# Designing a minibinder for a Solirubrobacter diguanylate cyclase

The target is a diguanylate cyclase with a GGDEF domain, from Solirubrobacter.

Target sequence: MNRRFVLPGPDVGRLLLDRLIAEGVRYGRDFALVRISVPLGTADAIAPLLSACLRDADVIVRWEADELLALLPATDRPGAERAAERLRECVDVKIAVGAAHWVGDTAYDLLARAEPKH

Starting binder: MDIEDLERFEEKYDEFVDNGFDENSDEDKAKVKELAKELLELADEVESDEEKKLYFEIAKKFVKLAIKIEDKELLALAKEAVSEFSDAFKQ

A model of the two together, with the target as the first chain:
């Protein structure tokens, strides 16, 4: 069972985010996301480390050149806060993290509320 | 392979990095890249979940070092190592 880690791109991230929003609107399901700013050129090496600290159902993708996005299904506001703290502690590298729980937002507004905090 | 082979590799890494490693030395950086290549070759012999977890922990040390010393070649090698078994730690 040797599956190599692969970091999906922002197109995959947007598709999954739009799906989570649609499911939230239709079925009332909670979810959250976390934006993660990483040092220049390190995203591909840091992402597997962060993924190891997330649940199987969680997805991490590249969002910008030096920013990752974690999508957290079935996650309420306290869960989002715990996940953000866990991610900051998961790596021994300086990262900036911002989390937001979906409250009926558009994708744009949700992402804006998750602005990484330095 | 048994877990003790990985533990011995980790001890070798720790001793080298913890005892006077000079991030400005091309020779020292070349040595740690050789260790990273050795770690990558060991991946084919890793079988148990315990071995995968230790391998991943060792690979994380290489990522941390590569970022600290800003060495792109080491970072590329370290990225390959952490990509082998990262799912072994999923919660």
């Amino acid at each position: 069972m040797n599956r190599r880690f692969v970091l999906p791109g922002p197109d995959v991230g947007r598709l999954l985010l739009d799906r989570l929003i649609a499911e939230g609107v239709r079925y009332g399901r909670d979810f959250a996301l976390v934006r993660i700013s990483v040092p220049l050129g390190t995203a591909d090496a840091i992402a597997p480390l962060l993924s190891a600290c997330l649940r199987d159902a969680d997805v991490i993708v590249r969002w910008e050149a030096d920013e990752l996005l974690a999508l957290l299904p079935a996650t309420d506001r306290p869960g989002a806060e715990r996940a953000a703290e866990r991610l900051r502690e998961c790596v021994d590298v300086k990262i900036a993290v911002g989390a937001a729980h979906w409250v009926g937002d558009t994708a744009y507004d949700l992402l804006a509320r998750a602005e990484p905090k330095h | 392979m048994d877990i003790e082979d990985l533990e011995r590799f980790e001890e070798k890494y720790d001793e080298f990095v913890d005892n006077g490693f000079d991030e400005n030395s091309d020779e020292d950086k070349a040595k740690v890249k050789e260790l990273a290549k050795e770690l990558l070759e060991l991946a084919d012999e890793v079988e148990s979940d315990e071995e995968k977890k230790l391998y991943f922990e060792i690979a994380k040390k290489f990522v941390k070092l590569a970022i600290k010393i800003e060495d792109k070649e080491l970072l590329a090698l370290a990225k390959e190592a952490v990509s082998e078994f990262s799912d072994a730690f999923k919660q």

All structures and effects on binding described here are computed predictions, not measurements.

## 1. S86A/D87N

Problem: What does S86A/D87N do in helix 4 of the starting binder?

Solution: It is predicted to be beneficial and becomes the current lead. Ala86 rests on the target's Pro48, as serine did. Asp87 grazed target Arg3, whereas Asn87 lightly touches Arg4, Phe5 and Ser51. Binder Lys52 loses its hydrogen bond to target Asn2. These contacts do not show which mutation helps.

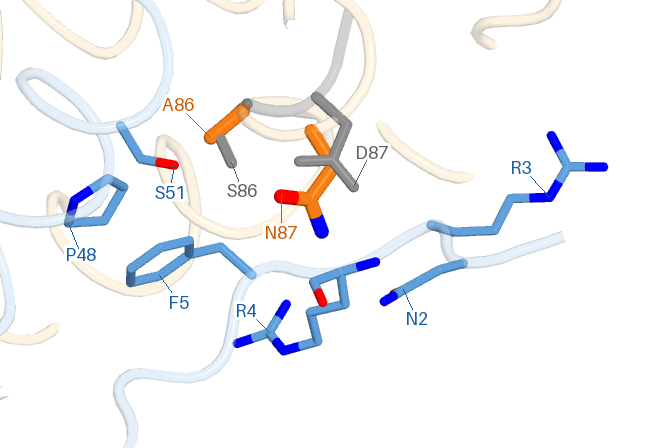
S86A/D87N near target Arg3, Arg4, Phe5, Pro48 and Ser51, with old side chains gray, new ones orange and target residues blue. The close-ups each come from a single predicted structure, whose polar contacts are dashed; the discussion ignores those that don't recur across predictions.

## 2. A88D

Problem: How does A88D, also in helix 4, compare?

Solution: The prediction is beneficial, and this variant takes the lead. Ala88 had no steady contact, while Asp88 just reaches the target's Arg3. Attraction between opposite charges may explain the gain.

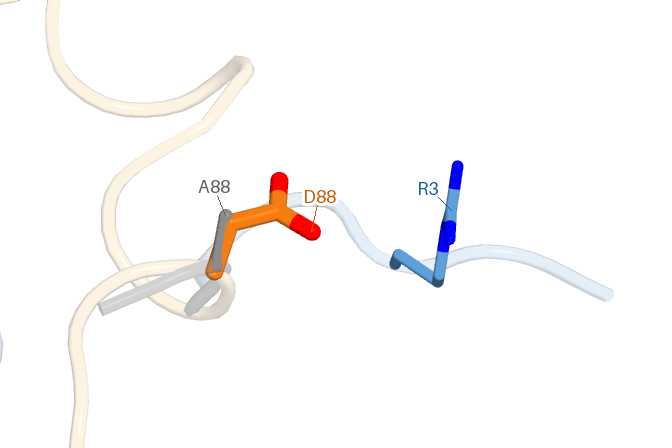
A88D beside target Arg3.

## 3. K60L/K79L

Problem: What if K60L/K79L replaces lysines in helices 3 and 4?

Solution: The pair is predicted to be strongly deleterious. Lys60 lay against target Leu49, and Lys79 against Asp44 and Ala45, but the variant cannot be placed reliably on the target. Lost charge or branched side chains could be responsible, at either position.

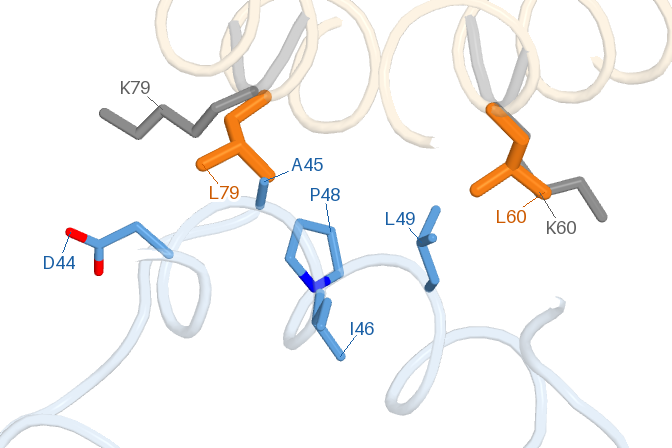
K60L/K79L overlaid on the earlier pose, near target Asp44, Ala45 and Leu49.

## 4. S83P/E84Q

Problem: How does helix 4 respond to S83P/E84Q?

Solution: A strongly deleterious effect is predicted. Pro83 keeps serine's backbone hydrogen bond with target Phe5 and adds packing on Arg4 and Phe5. Gln84 trades the salt bridge with Arg4 for glancing contacts. Binder Lys90 loses a hydrogen bond to the backbone of target Arg55 and settles against Ser51. Proline may also strain the helix, but the causes cannot be separated here.

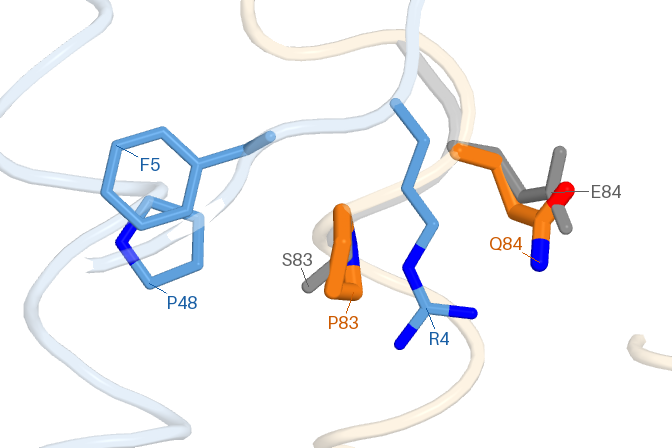
S83P/E84Q near target Arg4, Phe5 and Pro48.

## 5. K60W/N87V

Problem: What follows from K60W/N87V, in helices 3 and 4?

Solution: This variant is predicted to be highly deleterious. In the current lead, Lys60 meets target Leu49, while Asn87 hydrogen-bonds to the backbone of Arg3 and Arg4 and leans on Phe5. No dependable binding mode emerges for the variant. Tryptophan adds bulk and valine has no side-chain hydrogen bonding, so either could contribute.

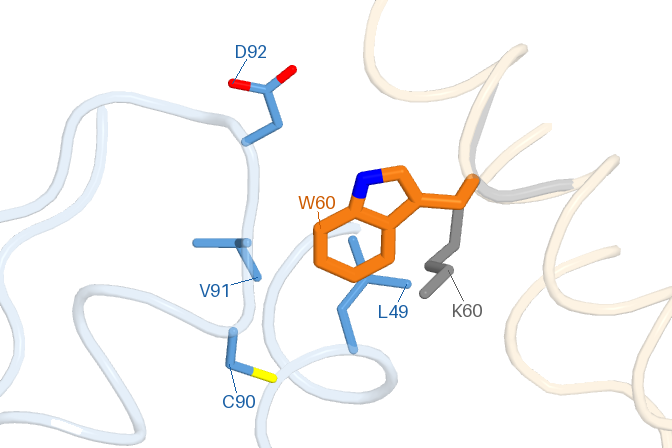
K60W overlaid on the earlier pose, near target Leu49 and Asp92.

## 6. F9L

Problem: Does F9L, in helix 1, matter?

Solution: It is predicted to be neutral, so the current lead stays. Neither side chain makes steady contact with the target, and the binder appears to tolerate this hydrophobic swap.

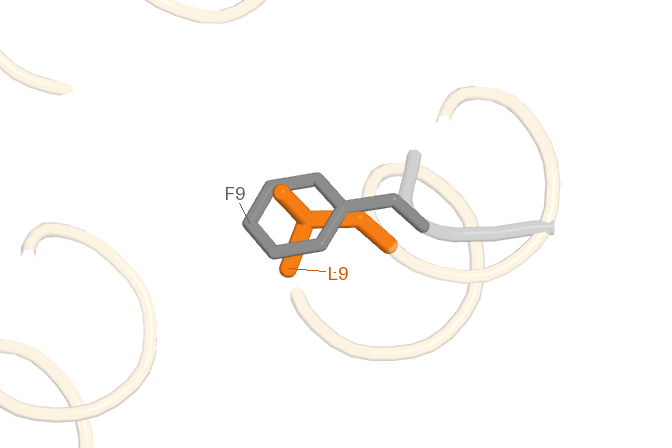
F9L, with no target residue close enough to draw.

## 7. V82F/A86L

Problem: What happens when V82F/A86L enlarges side chains in helix 4?

Solution: The predicted effect is strongly deleterious. Val82 sat on target Pro48 and Leu49, and Ala86 on Pro48. The variant's position on the target is uncertain, perhaps because the larger residues keep the helices apart.

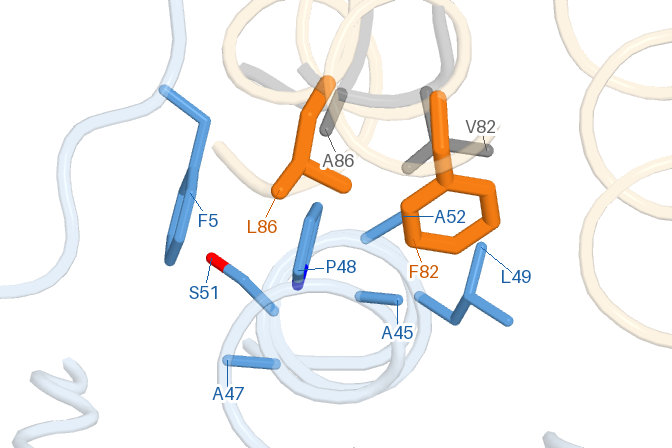
V82F/A86L overlaid on the earlier pose, near target Pro48, Leu49 and Ala52.

## 8. E80D/K90W

Problem: How does E80D/K90W, in helix 4 and the tail, fare?

Solution: It is predicted to be severely deleterious. Asp80 preserves glutamate's salt bridge and backbone hydrogen bond to target Arg4. Lys90 hydrogen-bonded to the backbone of target Arg55 and Asp58 and packed on Arg55 and Asp56, but Trp90 makes no lasting contact. Binder Gln91 also loses its backbone bond with target Leu54. Release of the tail is the likelier cause, though neither mutation is tested alone.

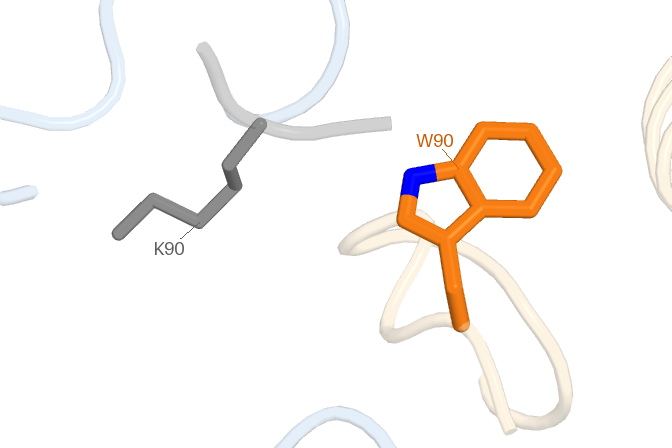
K90W with the old binder overlaid on the new pose and no target residue close enough to draw.

## 9. K64N

Problem: What is the effect of K64N in helix 3?

Solution: The prediction is neutral, and the mutation is not kept. Lys64 packed on target Asp92 and formed a salt bridge with it, while Asn64 offers a hydrogen bond. An uncharged polar partner seems sufficient.

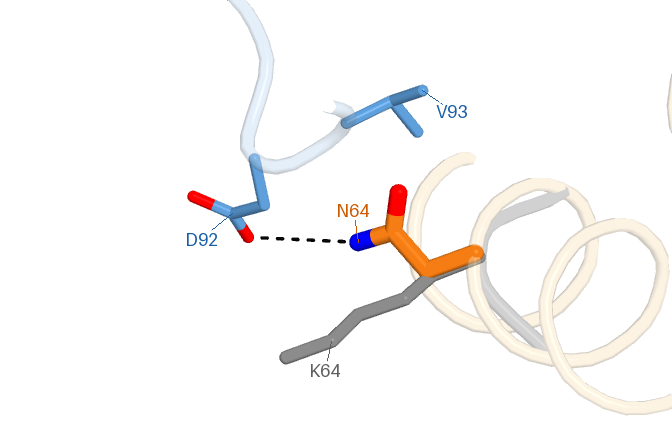
K64N near target Asp92 and Val93.

## 10. F62L/K79A

Problem: What does F62L/K79A change in helices 3 and 4?

Solution: Predicted to be beneficial, it becomes the current lead. Position 62 has no steady target contact before or after. Ala79 packs on target Asp44 and Ala45 as lysine did, and binder Lys90 stops packing on target Arg55. Alanine favors helices and may fit more easily, but the contacts do not explain the gain, and Leu62 could contribute.

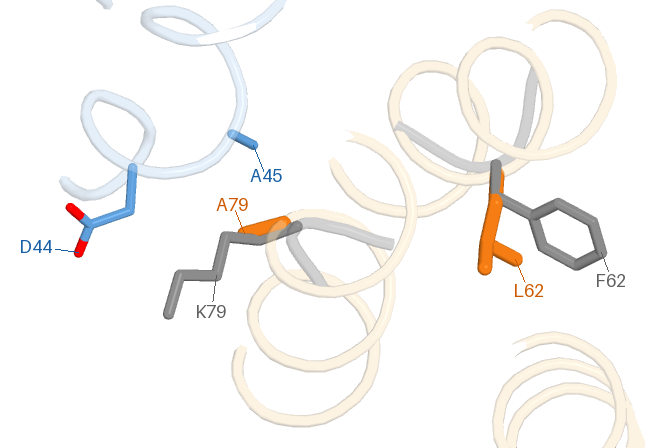
F62L/K79A with target Asp44 and Ala45.

## 11. L75F/S83E

Problem: How does L75F/S83E perform in helix 4?

Solution: The pair is predicted to be strongly deleterious. Phe75 covers target Thr42 and Ala45 as leucine did. Glu83 retains the backbone bond with target Phe5 and now packs on it too. Binder Ala79 loses contact with target Asp44, while Lys90 regains Arg55. Extra bulk may shift the helix, although these modest changes hardly explain so large an effect.

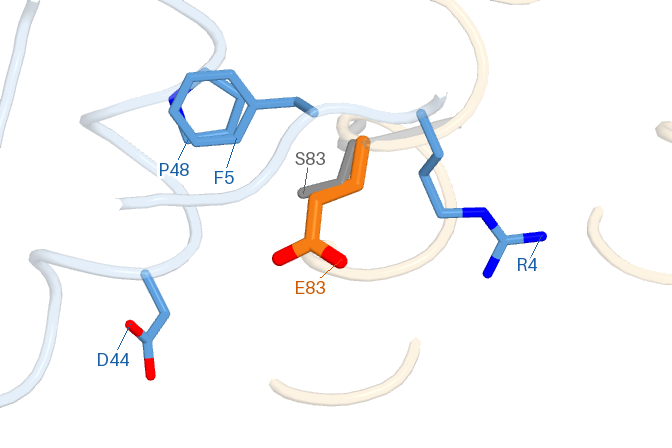
S83E near target Arg4, Phe5, Asp44 and Pro48.

## 12. L75K/A79R

Problem: What if L75K/A79R adds positive charge to helix 4?

Solution: Again the prediction is strongly deleterious. Leu75 packed on target Thr42 and Ala45, whereas Lys75 only brushes Leu40, Gly41 and Ala45. Arg79 keeps alanine's contacts with Asp44 and Ala45 without forming a salt bridge. Binder Ile67 also loses target Val93. Weaker hydrophobic packing is a plausible cause, but either mutation may be involved.

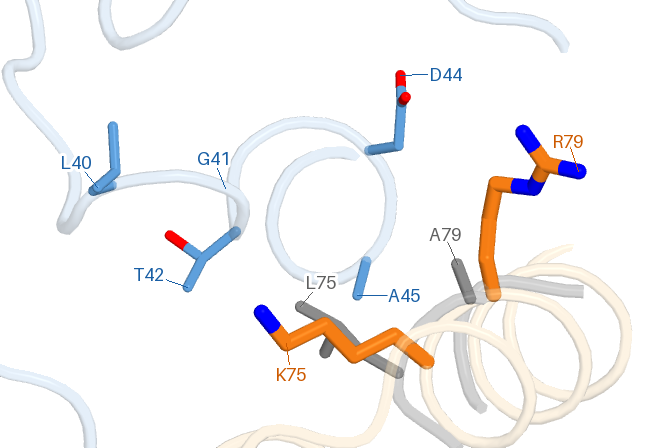
L75K/A79R near target Gly41, Thr42, Asp44 and Ala45.

## 13. A86S

Problem: What does restoring the original serine with A86S do?

Solution: It is predicted to be neutral, and Ala86 stays. Both small residues rest on target Pro48. This suggests that D87N supplied the first variant's gain, although the binder has changed since then.

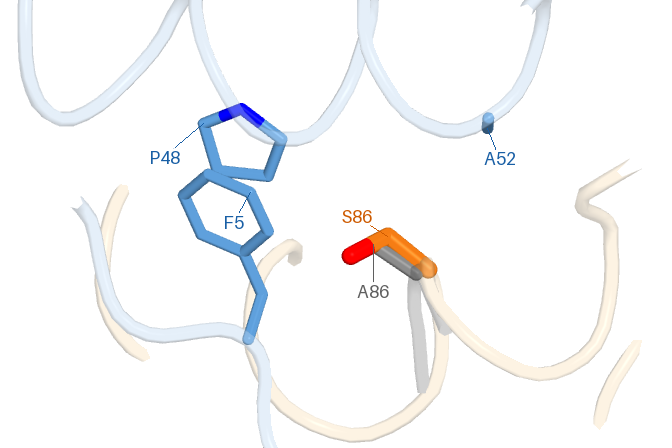
A86S near target Phe5, Pro48 and Ala52.

## 14. E84M

Problem: How does E84M affect helix 4?

Solution: A neutral effect is predicted, leaving the current lead in place. Glu84's salt bridge with target Arg4 gives way to faint methionine contacts with Arg3 and Arg4, and binder Lys90 again packs on target Arg55. The bridge seems dispensable, which points toward proline as the trouble in S83P/E84Q.

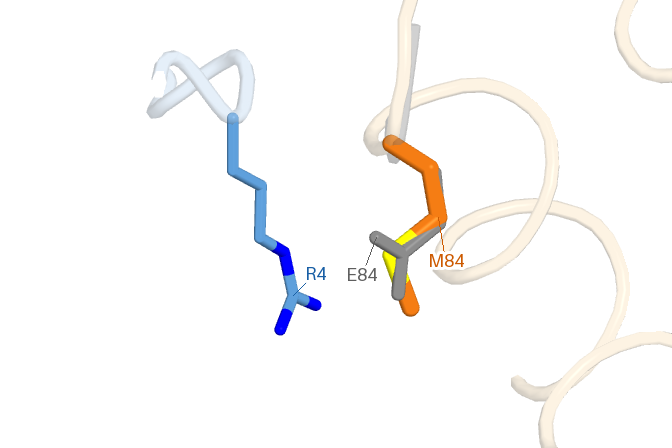
E84M beside target Arg4.

## 15. V82I/A86L

Problem: What comes of V82I/A86L in helix 4?

Solution: It is predicted to be highly deleterious. Val82 fitted against target Ala45, Pro48 and Leu49, and Ala86 against Pro48, but the variant finds no convincing placement. It shares Leu86 with V82F/A86L, making crowding at position 86 a suspect without clearing position 82.

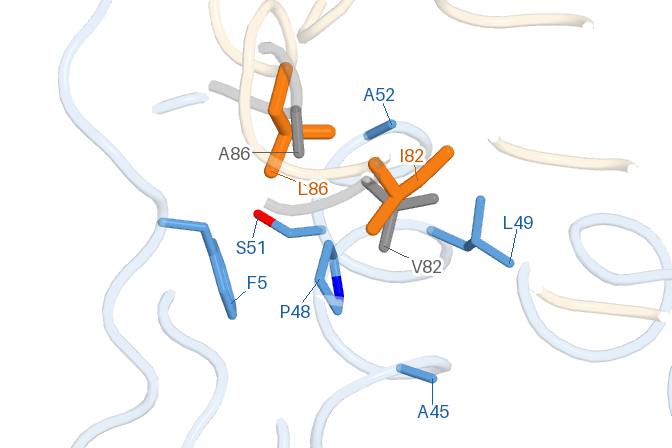
V82I/A86L overlaid on the earlier pose, near target Ala45, Pro48 and Leu49.

## 16. N87V

Problem: What does N87V do by itself?

Solution: The mutation is predicted to be deleterious. Val87 packs on target Arg3 and Phe5 but lacks Asn87's hydrogen bond to the Arg4 backbone, which packing apparently cannot replace. The effect is milder than that of K60W/N87V, suggesting that Trp60 added a cost there.

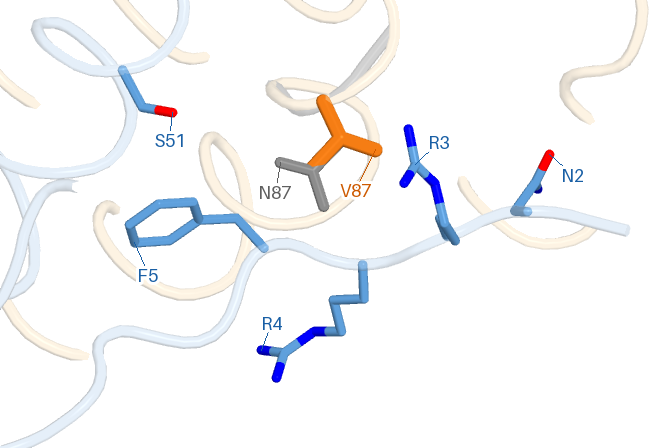
N87V near target Arg3, Arg4 and Phe5.

## 17. A86F/F89M

Problem: What is the result of A86F/F89M in helix 4?

Solution: The prediction is strongly deleterious. Met89 grazes target Ala52, as phenylalanine did. Position 86 leaves target Pro48 for Arg4, Phe5 and Ser51, while binder Asn87 loses both its Arg4 hydrogen bond and its Phe5 packing. The new ring probably displaces Asn87, though F89M is not tested separately.

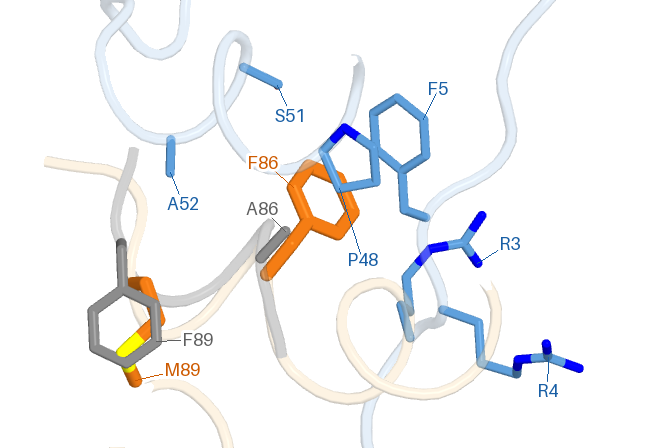
A86F/F89M near target Arg4, Phe5, Pro48, Ser51 and Ala52.

## What the target wants from a binder

The best design carries F62L/K79A/S86A/D87N/A88D. It is predicted to bind far better than the start, with a confidently modelled interface.

Final binder: MDIEDLERFEEKYDEFVDNGFDENSDEDKAKVKELAKELLELADEVESDEEKKLYFEIAKKLVKLAIKIEDKELLALAAEAVSEFANDFKQ

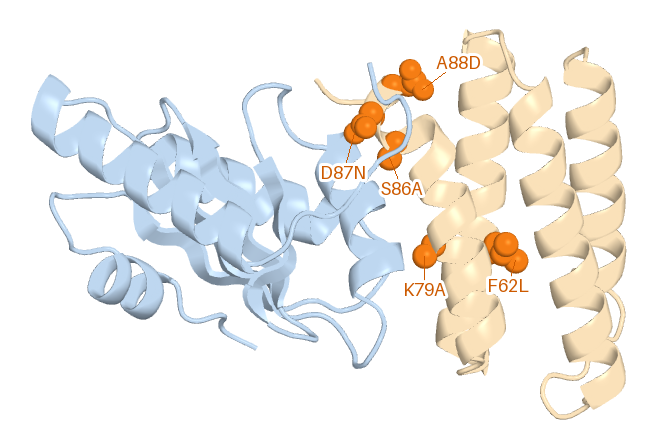
The final complex, with the target pale blue, the binder pale orange and the changed side chains as orange spheres.

The predictions favor close, largely nonpolar packing on the target's Ala45, Pro48, Leu49 and Ala52, supplied by binder Phe56, Lys60, Val63, Ala79, Val82 and Ala86. Binder Ile67 and Leu75 extend this surface to target Thr42. Position 86 appears to need a small residue, either alanine or serine.

Around that patch, the predictions favor hydrogen bonds to the target's backbone: binder Ser83 to Phe5, Asn87 to Arg4, Lys90 to Arg55 and Asp58, and Gln91 to Leu54. Aspartate is preferred over alanine at binder position 88, while the salt bridges from Lys64 and Glu84 each seem replaceable.

The predictions argue against valine at binder position 87. They also disfavor bulk at 82 and 86, proline or glutamate at 83, and replacing Lys60, Leu75 or Lys90, although these warnings all come from paired mutations.